The starting design is an antibody Fv that rests three loops most broadly against its target, a HigA-family addiction module antidote protein from Pseudomonadota: CDR-H2 and CDR-H3 of the heavy chain (HC) and CDR-L3 of the light chain (LC). Every structure and every effect on binding described here comes from computation, not from an experiment.

Starting design: VH: QVQLVQSGAEVKKPGSSVKVSCKASGGSISDILLSWVRQAPGQGLEWMGWILPRYVDINYAQKFQGRVIITADESSNTAYMELNSLKSEDTAVYYCAKTLRDEKKPSPIFPRGGLDIWGQGTMVTVSS VL: DIVLTQTPLSLPVSLGDQASISCRSSQSLLHSDRSSYLHWYLQKPGQSPKLLIYKTSNRASGVPDRFSGSGSGTDFTLKISRVEAEDLGVYFCSQQRVFMSGTFGAGTKLELK

Target: MTIERDELSSLVLEEDAGAEREDPITPGEILREDFMDPLGLSAAALARALGVPANRITALLKGERGVTADTALRLSRYFGTTPEFWMRLQSEYELRRARQTIAGEIERTVSPRVA

The two are predicted to dock like this:
Amino acid sequence: MTIERDELSSLVLEEDAGAEREDPITPGEILREDFMDPLGLSAAALARALGVPANRITALLKGERGVTADTALRLSRYFGTTPEFWMRLQSEYELRRARQTIAGEIERTVSPRVA
Amino acid sequence: QVQLVQSGAEVKKPGSSVKVSCKASGGSISDILLSWVRQAPGQGLEWMGWILPRYVDINYAQKFQGRVIITADESSNTAYMELNSLKSEDTAVYYCAKTLRDEKKPSPIFPRGGLDIWGQGTMVTVSS
Amino acid sequence: DIVLTQTPLSLPVSLGDQASISCRSSQSLLHSDRSSYLHWYLQKPGQSPKLLIYKTSNRASGVPDRFSGSGSGTDFTLKISRVEAEDLGVYFCSQQRVFMSGTFGAGTKLELK
């Protein structure tokens, strides 16, 4: 599916003005860059600390898996964030991705309800 | 351009609490990473904590954990910092400040460009 | 916590001099994107700090090009090519990581001889 870049959300449009970035940042990329890397945490070490299989963490970091409520609760407990932080990162990612992939079709096929 | 305007100076007794406000204009408080920083007379800058209101996320510096409460109210576009159990060593100018969004950073969630807009500061004096 | 050590703490100058201020971090500030998240501020008496340089070398809006920043990892430098009267005050370096509150250096006072 091809999405015109001008169909992106206002947040993504601001980031695109002078950038070469095409894909929205995943929650996994944020977990790696802003949490794990500064602390020197491996995926294996984090998985042990969270009490989850290692492949759950590695799939999250690769963007192959989203953040679930279960994962958000574990991450928030371990890092001292709120669980809402992780869930909102996930929801923002999903909306930005959907705008890039399916929003054009939705705009053509679904009309606003007039109250 | 976002601007930050803080509440006025306060004189407090030891053991009381203070709540300093920081009103944003030119942008929504929900779209910024807002920090609180204090400076005792003749001293350097001390980071107290930050709030990311859109994602309901807050961090407190270890020194202030348990005494500081940072909040934001979207309807008034205002952030607040409350410091409890005041002591004379809490006498300082308290600043709110927002983080510059790094245009080259891929993450729109966490601006990482330093504190580019500062409030004017609020002097809080704690004396008996 | 990450400790930022500034040197010198006081830097007497004549107008027109070149000035150089150092900030050293107790831990590397190098991020996975190859950037170092070290920032510089100027605070004049009675005023709020003002951002000068962010991410080691990027000038903030409205900052004259006589200010430049350099360094990587743990060692950072702010340079002023020709000091003007409006440049006098206290310079701070800072860092901030997402899930932690940031820290500031103790400051360097740039003052006339």
């Amino acid at each position: 599916m091809t999405i015109e870049r001008d169909e992106l959300s206002s947040l993504v449009l601001e980031e695109d003005a002078g950038a070469e970035r095409e894909d929205p940042i995943t929650p996994g990329e944020i977990l790696r860059e802003d949490f794990m890397d500064p602390l020197g945490l491996s995926a294996a070490a984090l998985a042990r600390a969270l009490g989850v299989p290692a492949n759950r963490i590695t799939a999250l970091l690769k963007g192959e898996r989203g953040v679930t409520a279960d994962t958000a609760l574990r991450l928030s407990r371990y890092f001292g964030t709120t669980p809402e932080f992780w869930m909102r990162l996930q929801s923002e990612y999903e909306l930005r991705r959907a705008r890039q992939t399916i929003a054009g079709e939705i705009e053509r096929t679904v009309s606003p309800r007039v109250a | 351009q976002v601007q930050l305007v803080q509440s006025g100076a306060e004189v407090k007794k030891p053991g009381s609490s203070v709540k300093v406000s920081c009103k944003a204009s030119g942008g929504s408080i929900s779209d910024i990473l807002l920090s609180w920083v204090r400076q005792a007379p003749g001293q350097g800058l001390e980071w107290m904590g930050w709030i990311l209101p859109r994602y309901v996320d807050i961090n407190y510096a270890q020194k202030f954990q348990g005494r500081v409460i940072i909040t934001a109210d979207e309807s008034s576009n205002t952030a607040y910092m409350e410091l409890n159990s005041l002591k004379s060593e809490d006498t300082a100018v308290y600043y709110c400040a927002k983080t510059l969004r790094d245009e080259k950073k891929p993450s729109p969630i966490f601006p990482r460009g330093g504190l580019d807009i500062w409030g004017q500061g609020t002097m809080v004096t704690v004396s008996s | 916590d990450i400790v930022l050590t500034q040197t010198p703490l006081s830097l007497p100058v004549s107008l027109g001099d070149q000035a150089s201020i150092s900030c050293r971090s107790s831990q590397s500030l190098l991020h996975s994107d190859r950037s170092s998240y070290l920032h510089w501020y100027l605070q004049k008496p009675g005023q709020s700090p003002k951002l000068l340089i962010y991410k080691t070398s990027n000038r903030a809006s409205g900052v004259p090009d006589r200010f430049s920043g350099s360094g990587s990892g743990t060692d950072f430098t702010l340079k002023i090519s020709r000091v003007e009267a409006e440049d006098l005050g206290v310079y701070f370096c800072s860092q901030q990581r997402v899930f932690m509150s940031g820290t500031f250096g103790a400051g360097t006072k740039l003052e006339l001889k």

Residues are numbered sequentially along each chain. HC Y55 lies against target F85, R88 and E92, while HC I109 and F110 cover target L89, I30 and F85. HC R112 forms a salt bridge with target D34. LC F99 meets target F35 and L39, and LC H31, in CDR-L1, touches target E33.

## Design 1

Q: What do HC I109V and LC F99W do to the starting design?

A: Predicted affinity is about the same, so neither is kept. The smaller valine moves from target L89 to I30 and F85. The tryptophan keeps target F35 and trades L39 for T81 and F85. As the pose shifts, HC D57 and F110 lose their packing, which may cancel these gains.

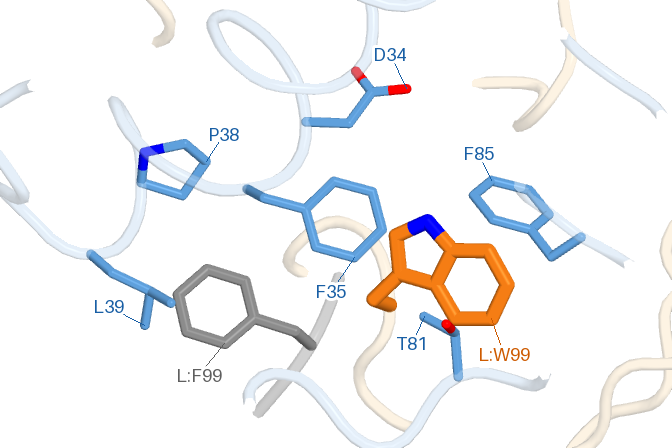
LC F99W near target F35, L39, T81 and F85, with the old side chain gray, the new one orange and target residues blue. Throughout, dashed lines are the polar contacts of just the one model drawn; the text counts only contacts that most of the models share.

## Design 2

Q: How does HC P106I fare alongside LC S32A?

A: Computed binding hardly moves, and the start remains the running best. HC 106 switches from target I25 to R21. The alanine rests on target D37, which the serine only grazed. The pose shifts, and contacts are exchanged elsewhere with no evident net benefit.

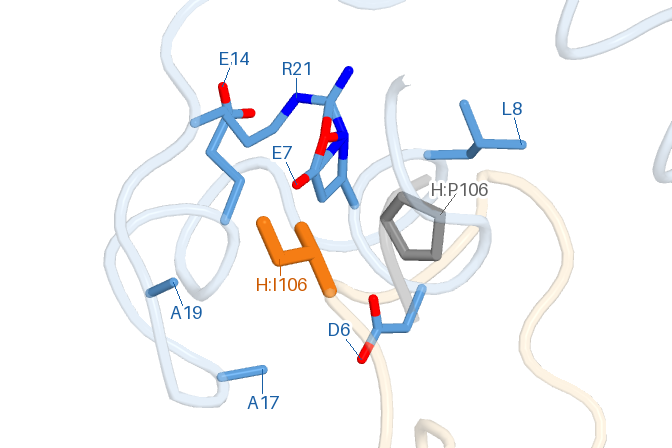
HC P106I with target R21, A19, A17 and E14.

## Design 3

Q: What follows from HC V56K and HC F110W?

A: Predicted affinity stays level, and both are dropped. HC 56 loses its backbone hydrogen bond to target T82, while the tryptophan keeps target I30 but leaves F85 for I25. In the shifted pose, HC D57 gains a salt bridge to target R88, perhaps offsetting contacts lost by HC R54 and Y55.

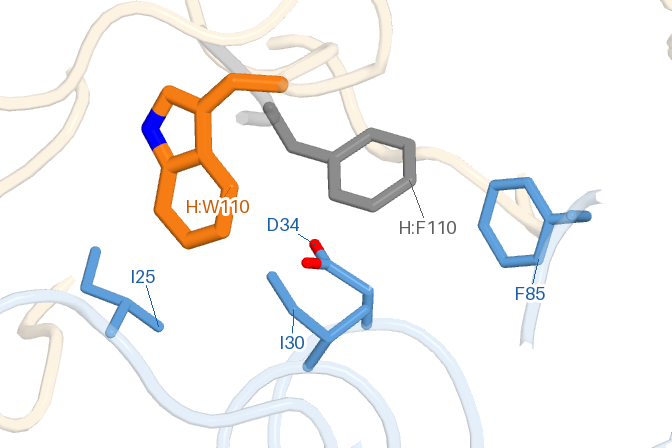
HC F110W among target I25, I30, D34 and F85.

## Design 4

Q: What happens with LC S32K and LC V98I?

A: Computed binding is essentially unchanged, so the running best stands. The lysine turns a glancing contact with target D37 into a salt bridge, and the isoleucine extends from target D34 onto F35 and P38. HC F110 loses target I30. Added contacts alone do not guarantee a better design.

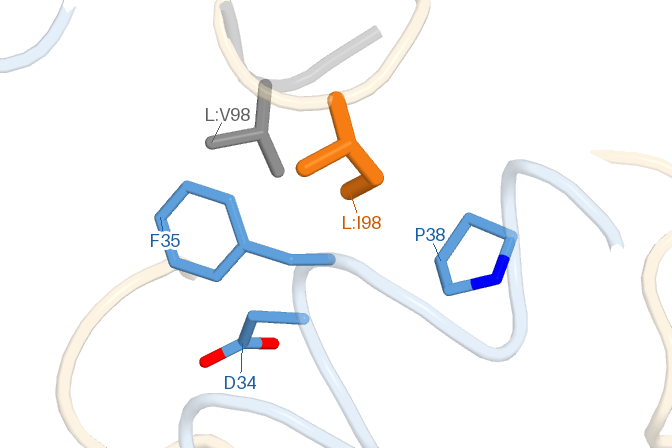
LC V98I beside target D34, F35 and P38, with the old binder laid onto the new pose.

## Design 5

Q: Where do HC V56I and HC P106T leave the design?

A: At about the same predicted affinity, so neither carries forward. The isoleucine preserves the backbone bond to target T82 and adds packing against E84 and R88. Possibly balancing this, the threonine only brushes target I25, where the proline sat, and HC F110 comes away from target I30 and F85.

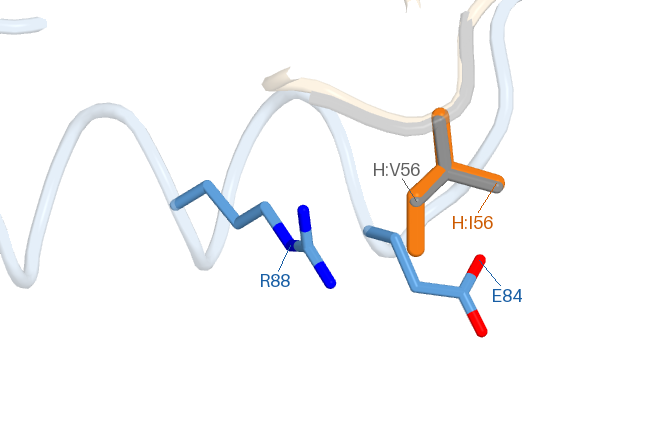
HC V56I next to target E84 and R88.

## Design 6

Q: What is the effect of HC V56L with LC S32A?

A: Computed binding goes up, making this the running best. The leucine holds the backbone bond to target T82 and now leans on R88, while the alanine sits closer against target D37 than the serine did. The pose shifts, bringing LC H31 onto target P38 and taking HC F110 off I30. LC S32A brought no gain in design 2, which hints at the leucine or the pairing, but neither mutation is tested alone.

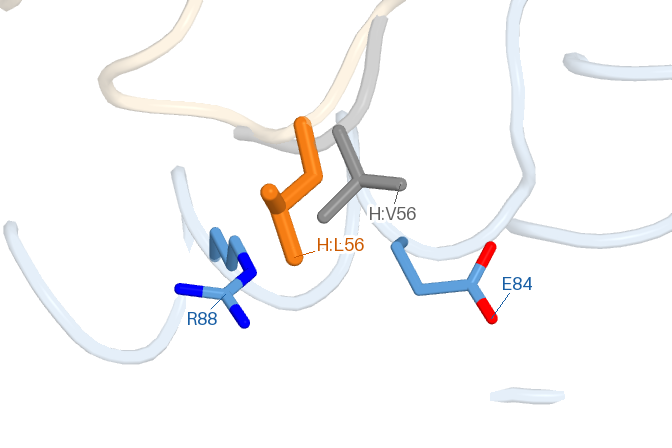
HC V56L next to target E84 and R88.

## Design 7

Q: How does the design respond to HC L52F and LC F99L?

A: Predicted affinity is lower, and both are discarded. Beforehand, HC L52 skims target F85 and LC F99 rests on target F35. The variant cannot be placed reliably, so its contacts are unknown. Crowding at HC 52 or the missing aromatic ring at LC 99 could contribute.

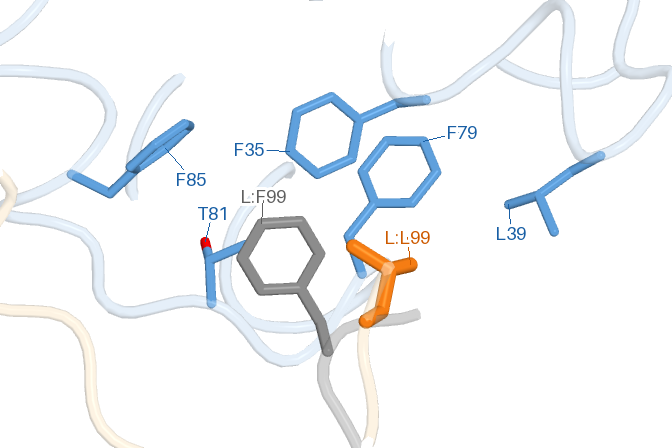
LC F99L with target F35, L39, T81 and F85.

## Design 8

Q: What comes of pairing HC P106I with LC H31L?

A: Predicted affinity is higher, and both join the running best. The isoleucine just reaches target E33, whereas the proline had no stable contact. The leucine lies on target P38, as the histidine did. A nonpolar side chain may suit that proline ring better, but the contacts do not really explain the gain.

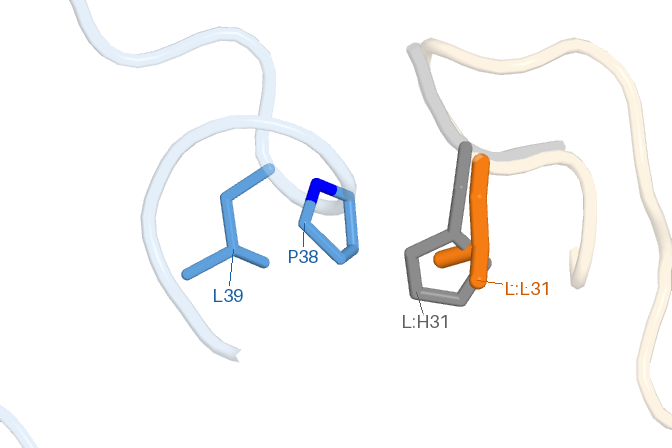
LC H31L beside target P38 and L39.

## Design 9

Q: What do HC R54D and HC R112K change?

A: Computed binding goes down sharply, so both arginines stay. In the running best, HC R54 has a backbone hydrogen bond to target R88 and a salt bridge to E92. Aspartate loses both, and its negative charge may repel that glutamate. HC 112 swaps a bond to the backbone of target D34 for a salt bridge with it. The pose also shifts, and HC Y55 stops packing against target E92.

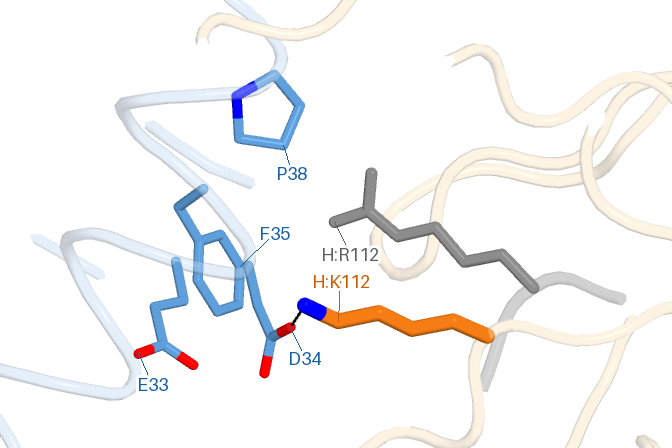
HC R112K near target E33, D34, F35 and P38.

## Design 10

Q: How do HC Y55M and LC A32T turn out?

A: Predicted affinity is far lower, and neither is kept. The tyrosine spans target F85, R88, L89 and E92 and hydrogen-bonds to E92, while the alanine's backbone bonds to that of target P38. No trustworthy pose emerges for the variant. Plausibly, flexible methionine cannot replace a broad ring, or branched threonine disturbs the close backbone approach.

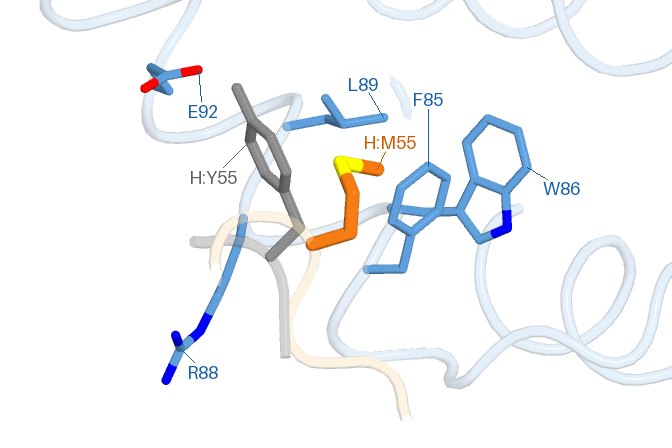
HC Y55M laid onto the earlier design's pose, near target F85, R88, L89 and E92.

## Design 11

Q: What results from HC R54G with LC F99W?

A: Computed binding goes down, leaving the running best in place. Glycine keeps the backbone bond to target R88 but cannot form the salt bridge to E92, and HC Y55 and R112 lose hydrogen bonds too. The tryptophan spreads from target F35 onto T81 and F85, as in the neutral design 1, so the glycine is the likelier cause.

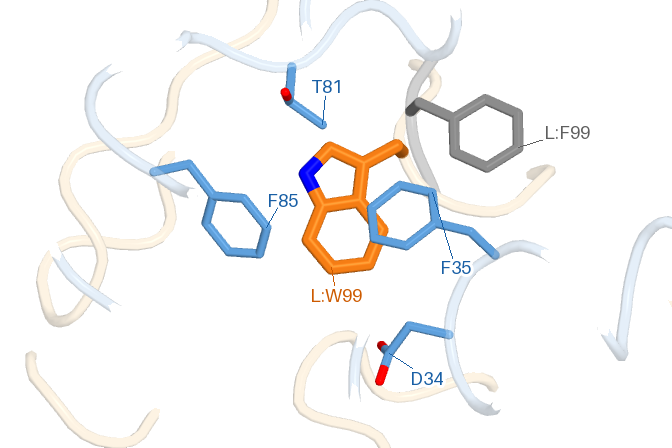
LC F99W by target F35, T81 and F85, with the old binder laid onto the new pose.

## Design 12

Q: What about HC P108N and HC F110I?

A: Computed binding goes up, and both carry forward. The asparagine gives up the proline's contact with target I25. The isoleucine keeps target F35 and F85 and adds D34, with which HC K105 now forms a salt bridge. Removing a rigid proline and a bulky ring together may let the loop settle differently.

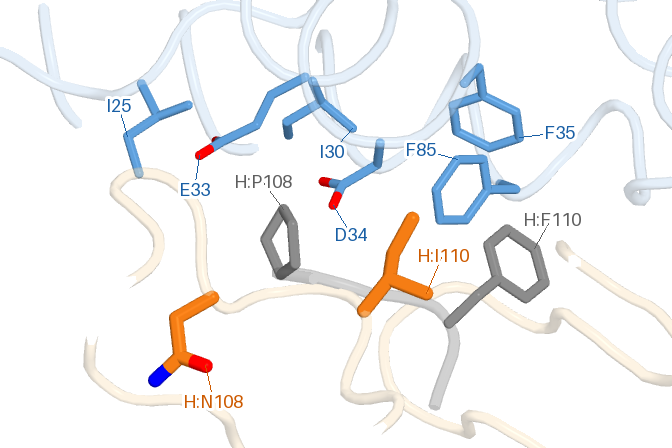
HC F110I and P108N with target I25, D34, F35 and F85.

## Design 13

Q: How do HC Y55W and HC D57Q affect the design?

A: Predicted affinity is higher, and this becomes the running best. The tryptophan covers target F85, R88, L89 and E92 as the tyrosine did, though without its hydrogen bonds. The glutamine leaves target F85, keeps T81 and the bond to the T82 backbone, and adds another bond to T82. HC I106 settles onto target E33, while HC R54 loses its salt bridge. A broader ring and a longer, neutral amide may together outweigh the losses.

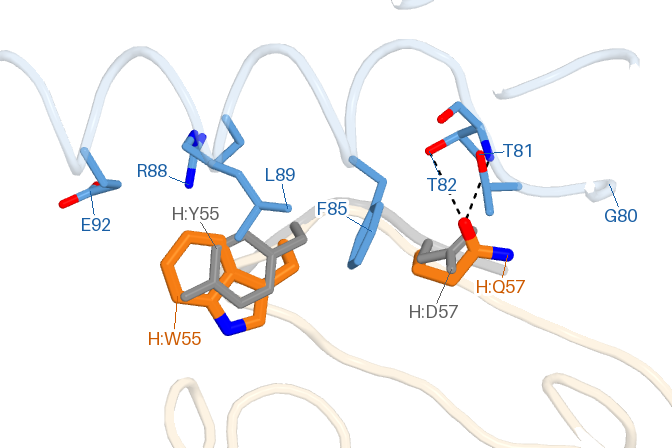
HC Y55W and D57Q with target T81, T82, F85, R88, L89 and E92.

## Design 14

Q: What do HC S107Y and LC F99L bring?

A: Much lower predicted affinity, so both are dropped. The tyrosine keeps target I25 and adds R21, E29 and I30, but HC 106 and 107 both lose their backbone bonds to target E33. The leucine still meets target F35 and adds T81. The bulky tyrosine may displace the loop, although LC F99L also features in the decline of design 7.

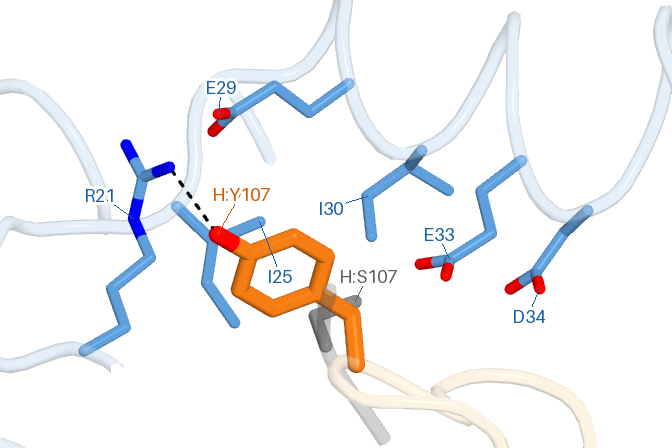
HC S107Y among target R21, I25, E29, I30 and E33.

## Design 15

Q: What is the outcome of HC L52T and HC K104D?

A: Computed binding goes down steeply, and the running best is unchanged. The leucine only skimmed target F85, and neither the lysine nor the replacements touch the target steadily. However, HC K105 loses its salt bridge to target D34, and HC S107 loses target I25 and E33. The harm looks indirect, perhaps from weaker loop support or a new negative charge near an acidic surface.

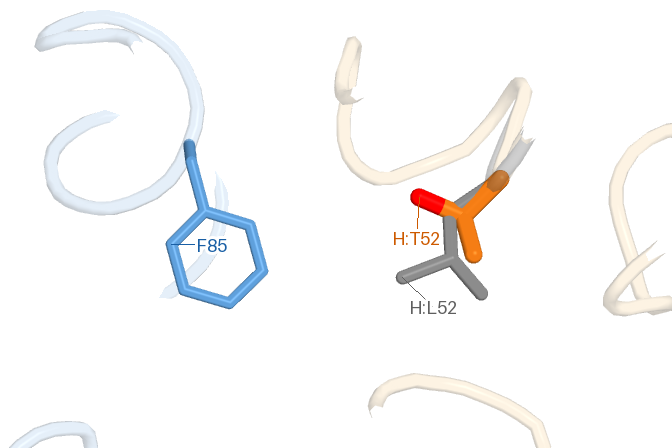
HC L52T beside target F85.

## Design 16

Q: How does HC Q57W fare with HC I109L?

A: Predicted affinity is far lower, so neither is adopted. The tryptophan lies against target F35, T81 and F85 but gives up the glutamine's hydrogen bonds to T82. The leucine keeps target I30 and loses L89. Extra aromatic packing apparently fails to repay those losses.

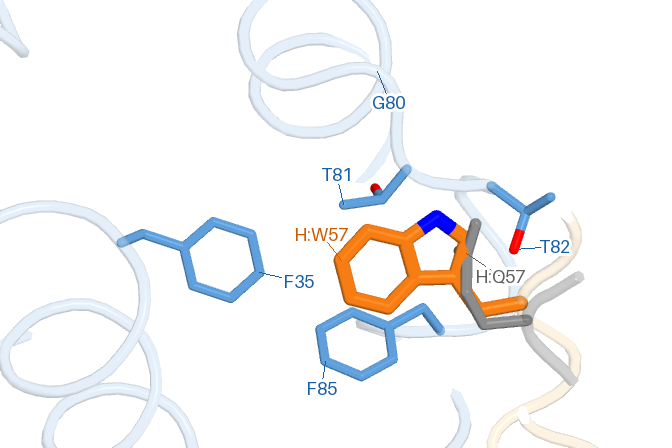
HC Q57W near target F35, T81, T82 and F85.

## What this target wants

Design 13 is the overall best, with a confidently modelled interface and far higher predicted affinity than the start. It carries HC Y55W, V56L, D57Q, P106I, P108N and F110I, plus LC H31L and S32A.

Final design: VH: QVQLVQSGAEVKKPGSSVKVSCKASGGSISDILLSWVRQAPGQGLEWMGWILPRWLQINYAQKFQGRVIITADESSNTAYMELNSLKSEDTAVYYCAKTLRDEKKISNIIPRGGLDIWGQGTMVTVSS VL: DIVLTQTPLSLPVSLGDQASISCRSSQSLLLADRSSYLHWYLQKPGQSPKLLIYKTSNRASGVPDRFSGSGSGTDFTLKISRVEAEDLGVYFCSQQRVFMSGTFGAGTKLELK

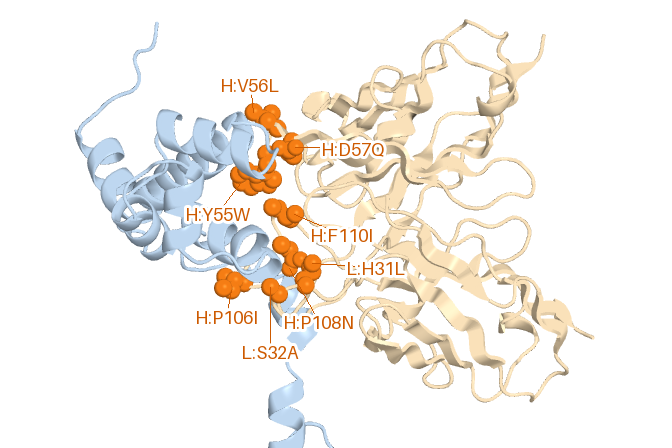
The final complex, with the target pale blue, the binder pale orange and side chains that differ from the start as orange spheres.

Because mutations come in pairs, preferences at single positions are inferences. Along the target helix from E84 to E92, the predictions favor a broad aromatic at HC 55, flanked by arginine at HC 54 and leucine at HC 56. At HC 57 they favor a polar side chain that hydrogen-bonds to target T82.

Over target I30, F35, F85 and L89, they favor isoleucines at HC 109 and 110 and phenylalanine at LC 99. The target's acidic E33 and D34 are met by positive HC K105 and R112 and by the backbone of HC I106 and small S107. Around target D37 and P38, the preferred arrangement is leucine at LC 31 and alanine at LC 32, with backbone bonds from LC 32 and 33.

The predictions disfavor designs that put acid at HC 54 or 104, remove the side chain at HC 54, replace HC L52, strip the ring from HC 55 or LC 99, or trade hydrogen bonds for aromatic bulk at HC 57 or 107.